# Side-chain replacements in a minibinder against a histidine kinase

The target is a histidine kinase from Hyphomicrobiales, or possibly one domain of it.

Target sequence: MVAGVSFEAPDLARKVEAMSEAEIDTLPFGVIRLDQNFIIQFYSATESRLSGYGRPIGENFFEISESPQKRALETKICAGLEEGKVDLDIGWRGGKGANLREVRIRVQSAKDGGVWMFFERDEPR

Starting binder sequence: RRRYRVIEVDDILTIIADDGSTVIFDGDNVTVLSPNGAEVIYKDGVYTITLTPDISVVYEDGDYIVFFDPSRRRRR

The two are predicted to dock like this:
Amino acid sequence: MVAGVSFEAPDLARKVEAMSEAEIDTLPFGVIRLDQNFIIQFYSATESRLSGYGRPIGENFFEISESPQKRALETKICAGLEEGKVDLDIGWRGGKGANLREVRIRVQSAKDGGVWMFFERDEPR
Amino acid sequence: RRRYRVIEVDDILTIIADDGSTVIFDGDNVTVLSPNGAEVIYKDGVYTITLTPDISVVYEDGDYIVFFDPSRRRRR
């Protein structure tokens, strides 16, 4: 049953791969799919609403990111892809513009190459 | 569930790993408490701290990212 997917699930990537894009859009946390060149293939409605980047399908995630730490993240993901597995749990404070807040990010390798990214913000209203 | 905690109070950022290893960023002052030895690299305003084998921190001028990579943890 896909409706109960938790951000804490150890196999988030496998779970969203079993869901339609419409089902993923119902999740309370953000979901982004990047291919092996970090081009955005999917950008969930929740992430679009919360991130401030709109829906930047077709853009390179690390080129459009305003985070000063984007190269460190990119390097870590590249290393994991070379090793054949990415499974990161990331603490990040920042945001687009003046919106500074803590964001938890999970990154897991996709079955067909590239990665899934999952974004949980700790201040739902 | 996290293997580390991120605490920020009054612009002081504290990151505590589950083995007790800790880094504190307070303006220009960086304090590292590591019972098993942390690796600290500073270059051009950027700190890179390997706090534990599976936890690292990159920090620059109030902006940070904490990595926890459980794939680097081995079974015994």

Every structure and outcome here is a computational prediction, and none has been confirmed by experiment.

## The binder's eighth strand and its surroundings

Problem 1. Is the Asp63Asn/Phe68Ile/Pro70Arg/Ser71Ile variant of the starting binder predicted to lose affinity for the target?

Solution. No, it gains predicted affinity, and all four replacements carry forward. Where Pro70 only grazes target Asp87, Arg70 forms a backbone hydrogen bond with it and a salt bridge with target Asp89, despite approaching the target's positive Arg104 and Arg106. Ile71 rests against target Lys85 and Asp87, while Ile68 keeps the backbone pairing with Asp89.

Binder residue 63 trades target Pro68 and Gln69 for Gly94 and Gly95, and binder Tyr64 loses touch with target Trp92. Longer strand pairing plausibly helps, but no single replacement can be credited.

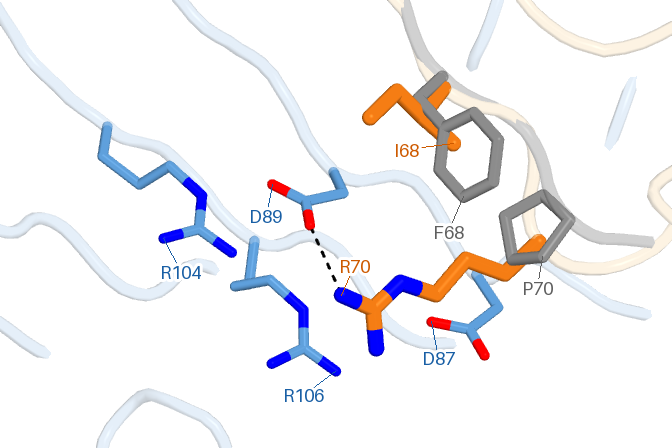
Pro70Arg and Phe68Ile near target Asp87, Asp89, Arg104 and Arg106, with old side chains gray, new ones orange and target residues blue. The close-ups each come from a single predicted structure, whose polar contacts are dashed; the text goes by what most predictions agree on, which may be fewer bonds.

Problem 2. After Glu8Leu/Val66Ala/Ile68Met/Arg72Tyr, is the binder expected to bind worse than the best design so far?

Solution. Yes, it is predicted to bind worse and is set aside. The salt bridges from binder Glu8 to target Arg93 and from binder Arg72 to target Glu83 disappear. The binder shifts, bringing Leu8 against target Glu102, Arg121 and Asp122. Ala66 and Met68 keep their backbone pairing, but binder Arg70 loses its own. The missing charge pairs may contribute, though this round cannot separate the causes.

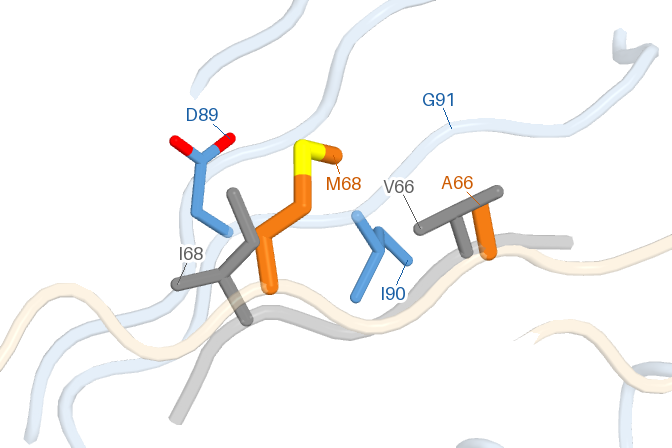
Ile68Met and Val66Ala beside target Asp89, Ile90 and Gly91.

Problem 3. In the prediction, can the Ser56Val/Asp69Glu/Arg70Gln/Arg72Ala variant out-bind the best design so far?

Solution. No, its predicted binding falls far short, and it cannot be placed reliably on the target. Beforehand, Ser56 hydrogen-bonds to target Lys76, Asp69 lies against target Leu88, and the two arginines pair with target Asp89 and Glu83. Removing several polar partners together is a likely cause, but there are no dependable new contacts to examine.

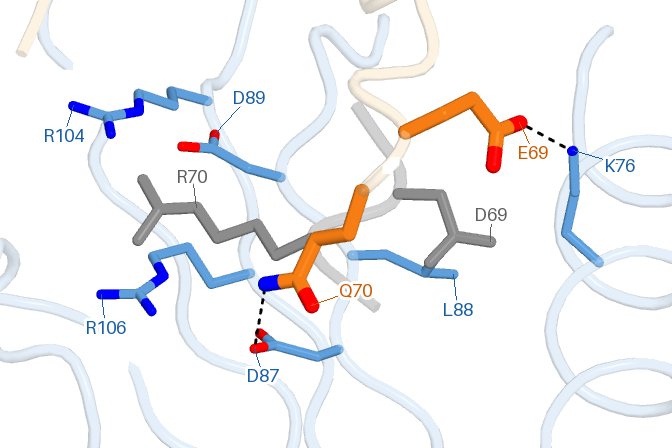
Arg70Gln and Asp69Glu with target Lys76, Asp87, Leu88 and Asp89.

Problem 4. Is Glu60Asn tolerated without loss of predicted affinity?

Solution. Yes, predicted affinity even improves, so Asn60 is kept. Glu60, in the binder's seventh strand, has no lasting target partner. Asn60 brushes target Gln69, and binder Asn63 gains a backbone hydrogen bond to that same residue. A shorter, neutral side chain may let this region settle against the target's helix.

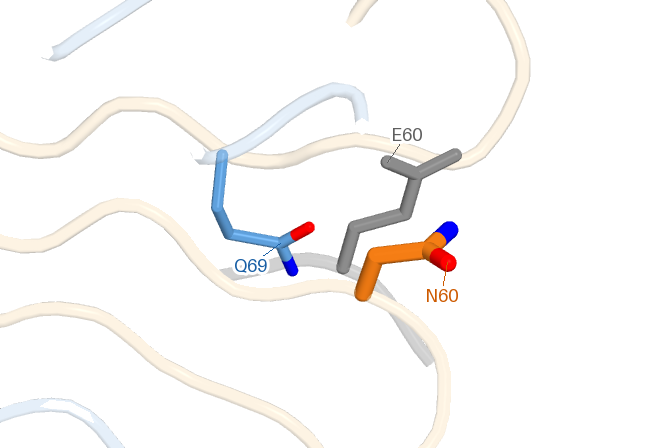
Glu60Asn next to target Gln69.

## The loop after the eighth strand

Problem 5. True or false: Arg70Tyr strengthens predicted binding to the target.

Solution. False; predicted binding weakens, and Arg70 stays. Tyrosine keeps the backbone bond to target Asp87 and still lies against Asp87 and Asp89, but offers Asp89 a hydrogen bond in place of a salt bridge. Target Lys76 also switches from binder Ser56 to binder Asp69. Pairing with the acidic Asp89 seems to be worth more than relief from the nearby target arginines.

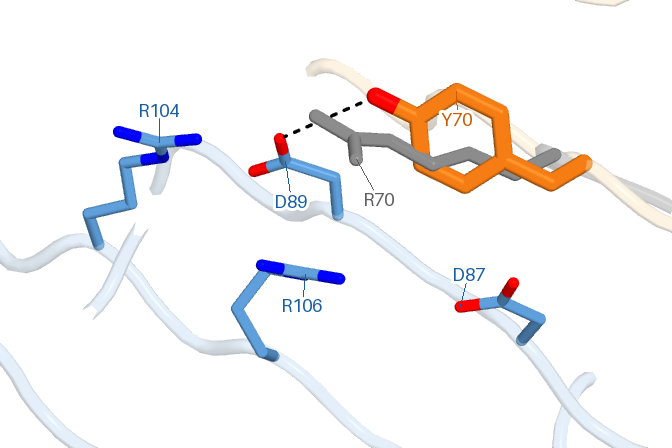
Arg70Tyr among target Asp87, Asp89, Arg104 and Arg106.

Problem 6. Does the Arg72Tyr variant lose computed affinity for the target?

Solution. Yes, it loses a great deal of computed affinity and is dropped. Arg72 reaches from the loop to form a salt bridge with target Glu83, whereas tyrosine finds no stable partner. With this replacement now isolated, the result suggests that a long, positive side chain helps hold the loop to the target.

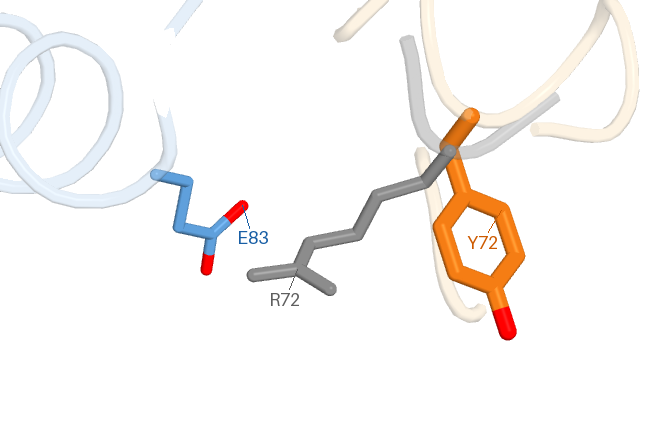
Arg72Tyr with target Glu83.

## Side chains facing the target's helix and strand

Problem 7. Is the binder predicted to bind worse after Ile65Met than the best design so far does?

Solution. No, it is predicted to bind better, and Met65 carries forward. From the eighth strand, Ile65 contacts target Gln69, Ile90 and Trp92. Methionine keeps these neighbours and also reaches Leu73 in the target's helix. Its longer, unbranched chain probably fits further into this largely hydrophobic space between helix and strand.

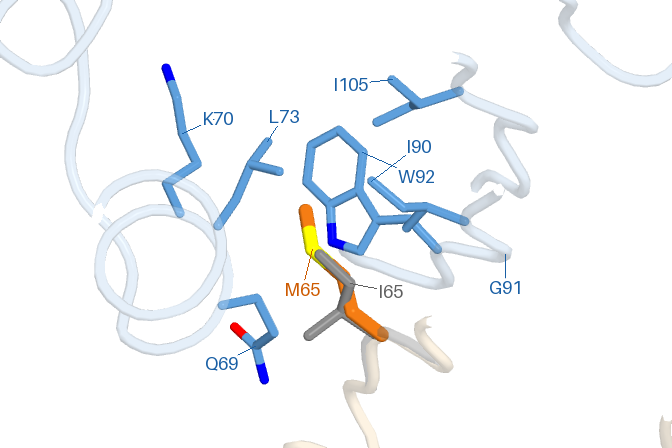
Ile65Met with target Gln69, Leu73, Ile90 and Trp92.

Problem 8. Can the Glu8Arg variant out-bind the best design so far, as modelled?

Solution. No, its modelled binding falls far short, so Glu8 remains. This glutamate in the binder's first strand forms a salt bridge with target Arg93, while arginine makes no lasting contact. Binder Gly62 also loses its hydrogen bond to Arg93, and binder Asn63 lets go of target Gly94 and Gly95. Reversing the charge probably repels Arg93 and unsettles the surrounding patch.

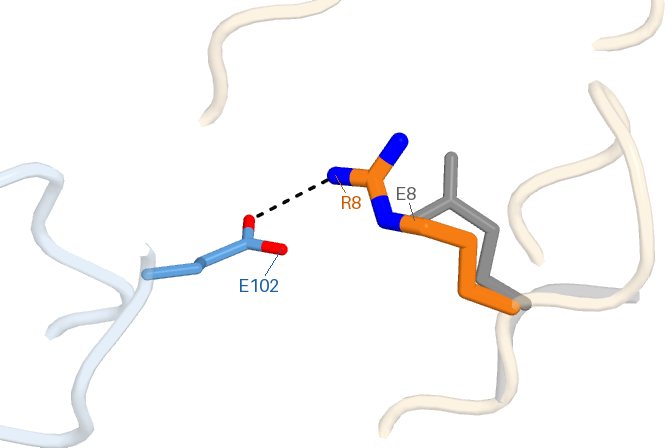
Glu8Arg with target Glu102, the old binder laid onto the new pose.

Problem 9. Is Phe67Ile tolerated without loss of expected affinity?

Solution. Yes, expected affinity is about unchanged, and the design keeps Phe67. The ring lies against target Ala72, Leu73, Lys76 and Ile90. Isoleucine retains Lys76 and Ile90, gives up Ala72 and Leu73, and picks up target Leu88. One set of hydrophobic contacts apparently compensates for the other, so an aromatic ring seems optional here.

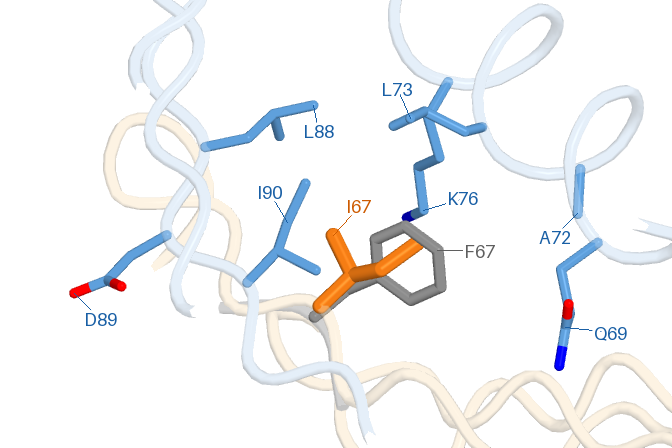
Phe67Ile among target Ala72, Leu73, Lys76, Leu88 and Ile90.

## The paired strands and the binder's periphery

Problem 10. True or false: Thr52Ala strengthens computed binding.

Solution. False; computed binding gets weaker, and Thr52 stays. Neither residue makes a lasting target contact from this position in the sixth strand, so the contacts do not explain the result. Threonine generally suits strands better than alanine, which makes an effect on the binder's own fold possible.

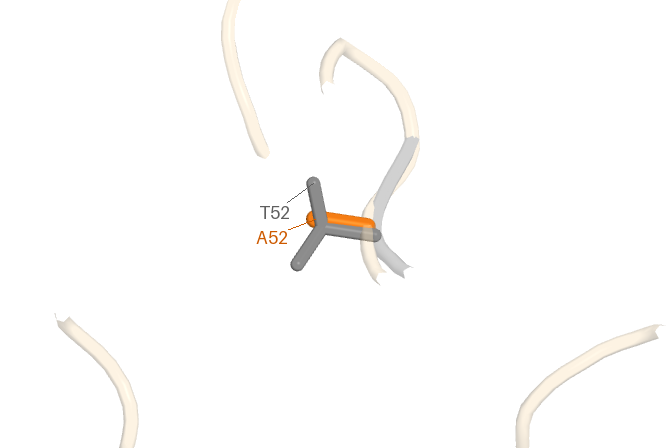
Thr52Ala, with no target residue close enough to be drawn.

Problem 11. Is the Leu13Ala/Ser56Asn/Tyr64Lys/Ile68Thr variant expected to lose affinity?

Solution. Yes, the predicted loss is large, and no trustworthy bound arrangement emerges. In the design that is retained, Leu13 grazes target Arg93, Tyr64 lies against it, Ser56 hydrogen-bonds to target Lys76, and Ile68 contacts target Asp89. The replacements remove nonpolar surface and could put a positive charge beside Arg93. Either may hurt, but this round cannot assign the blame.

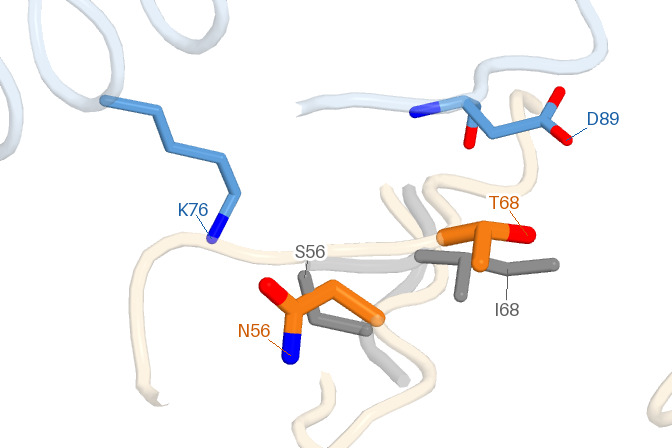
Ile68Thr and Ser56Asn with target Lys76 and Asp89, the variant laid onto the earlier design's pose.

Problem 12. Does Val66Ala make a worse predicted binder than the best design so far?

Solution. Yes, it is predicted to bind worse, so Val66 remains. Both residues form the same backbone hydrogen bond with target Gly91, leaving no change in contacts to account for the loss. The branched valine may be better at holding the strand in the extended shape that pairing requires.

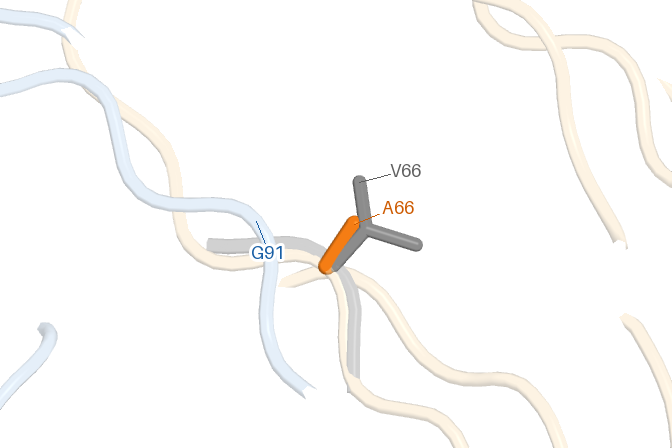
Val66Ala beside target Gly91.

Problem 13. Can the Asn36Glu variant be expected to out-bind the best design so far?

Solution. No, the two roughly tie in predicted binding, and the replacement is not adopted. This binder loop position has no stable target contact with either side chain, so the added charge probably has little to act on.

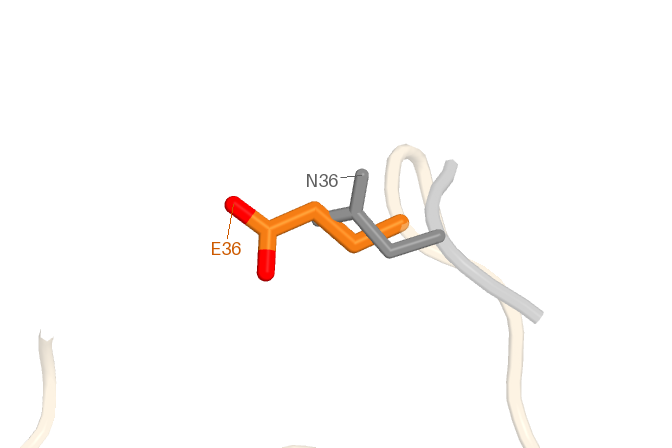
Asn36Glu, with no target residue near enough to appear.

Problem 14. Is Asp69Ser tolerated without loss of modelled affinity?

Solution. No, modelled affinity drops sharply, and Asp69 stays. The aspartate sits at the end of the eighth strand against target Leu88, whereas the serine variant cannot be positioned with any certainty. That contact alone hardly explains so large an effect. The carboxylate may shape the following loop or complement target Lys76, with which it pairs in round 5.

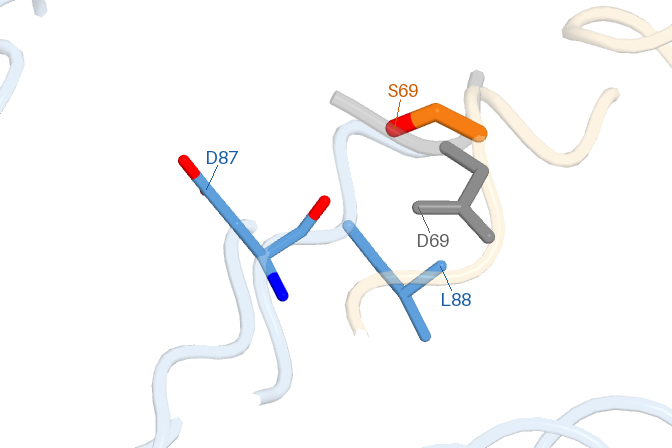
Asp69Ser with target Asp87 and Leu88, the variant laid onto the earlier design's pose.

Problem 15. True or false: Tyr64Lys is predicted to strengthen binding.

Solution. False; predicted binding becomes far weaker, and Tyr64 is retained. Tyrosine pairs its backbone with target Arg93 and rests against that residue. Lysine loses both interactions and makes a backbone hydrogen bond to target Gln69 instead. Binder Glu8, Val46 and Ser56 also part from target Arg93, Pro68 and Lys76, respectively. An aromatic ring is a good neighbour for arginine, whereas another positive charge probably pushes it away.

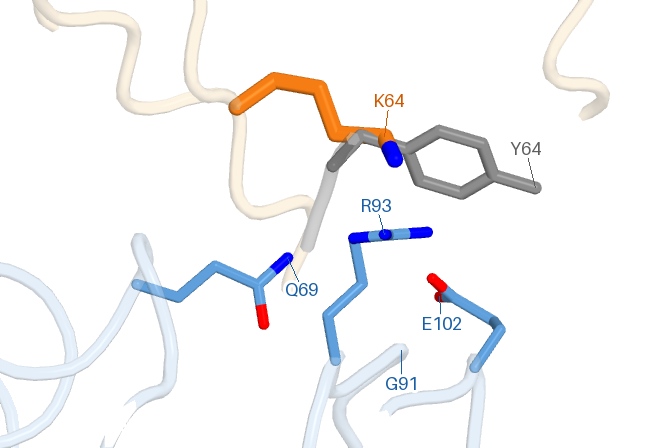
Tyr64Lys with target Gln69, Gly91, Arg93 and Glu102.

## The pocket around binder position 65

Problem 16. Does the Met65Trp variant lose predicted affinity for the target?

Solution. Yes, predicted affinity falls steeply, and Met65 stays. Tryptophan still meets target Gln69, Leu73 and Ile90, but no longer Trp92. Binder Val46 and Asn60 lose target Pro68, and binder Gly62 loses its bond to target Arg93. The bulky, rigid ring system may wedge the surfaces apart.

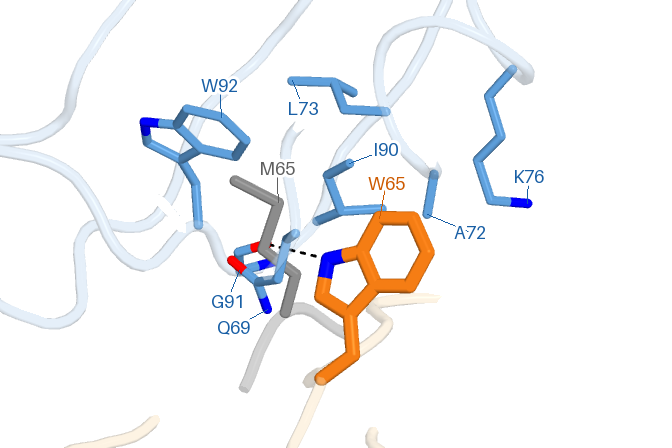
Met65Trp among target Gln69, Leu73, Ile90 and Trp92.

Problem 17. After Met65Phe, is computed binding worse than that of the best design so far?

Solution. Yes, computed binding is far worse, and the replacement is discarded. Phenylalanine touches target Gln69, Ile90 and Trp92 but misses Leu73, and binder Asn60 loses target Pro68. Isoleucine also misses Leu73, yet tryptophan reaches it and still fares badly, so that contact cannot be the whole explanation. The pocket seems to prefer a slim, flexible chain to a ring.

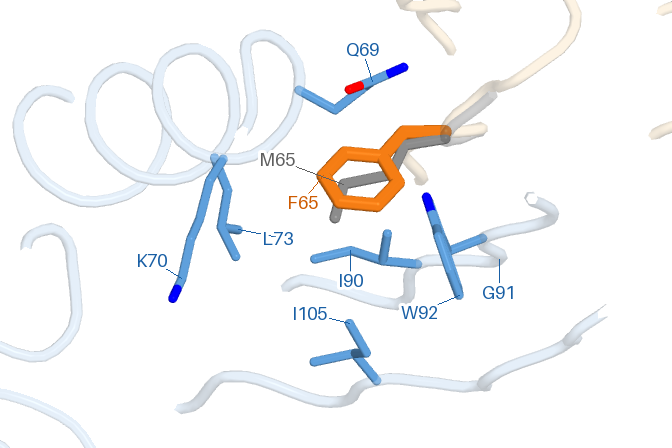
Met65Phe with target Gln69, Leu73, Ile90 and Trp92.

Problem 18. Is the Leu13Gly/Asp61Thr/Asn63Leu/Met65Glu variant predicted to out-bind the best design so far?

Solution. No, it falls far short in predicted binding, yields no reliable complex and is set aside. Glu65 would bring a charge into the hydrophobic pocket, and Leu63 cannot reproduce the side-chain hydrogen bond from Asn63 to target Gly95. Leu13 only skims target Arg93 and Asp61 has no lasting target partner, though glycine could loosen the binder's second strand. Any of these changes may contribute.

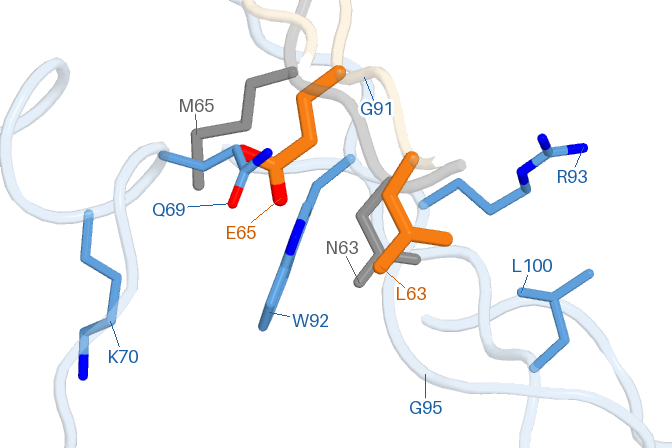
Met65Glu and Asn63Leu with target Gln69, Trp92, Arg93 and Gly95, the variant laid onto the earlier design's pose.

## The interface as a whole

The best design overall comes from round 7 and carries Glu60Asn/Asp63Asn/Ile65Met/Phe68Ile/Pro70Arg/Ser71Ile. It is predicted to bind far better than the starting binder, and its interface is modelled with confidence.

Final binder sequence: RRRYRVIEVDDILTIIADDGSTVIFDGDNVTVLSPNGAEVIYKDGVYTITLTPDISVVYNDGNYMVFIDRIRRRRR

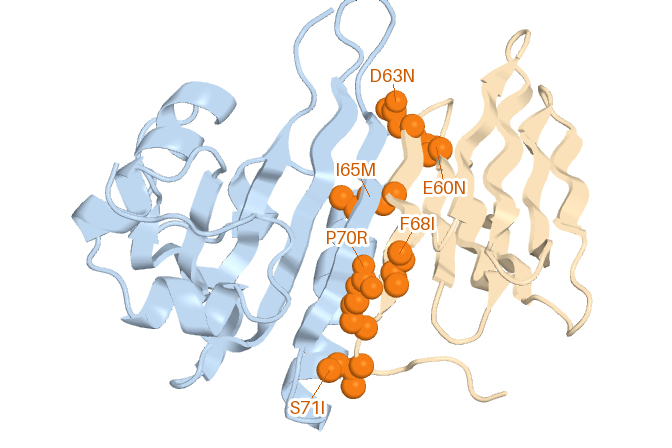
The whole final complex, with the target pale blue, the binder pale orange and side chains that differ from the start as orange spheres.

The predictions favor a binder that lays a strand alongside the target's own, with the backbones of binder residues 64, 66, 68 and 70 bonded to target Arg93, Gly91, Asp89 and Asp87. Toward the target's helix, they favor a flexible hydrophobic chain at binder position 65, where methionine does best among those tried, and either phenylalanine or isoleucine at 67. Neutral Asn60 is preferred to glutamate. Asn63, Ile68 and Ile71 all contact the target, but their benefit is shown only as part of a group.

Around this core, the predictions favor complementary partners: binder Glu8 and Tyr64 for target Arg93, and binder Arg70 for target Asp89. Binder Arg72 also appears worth keeping, although its salt bridge with target Glu83 is not among the final model's contacts. So do binder Asp69, Val66 and Thr52, for reasons the contacts leave open. The changes to avoid, by these predictions, are positive charges near target Arg93, aromatic rings or probably a charge at binder position 65, removal of the loop arginines at 70 and 72, and trimming the branched strand residues at 52 and 66 to alanine.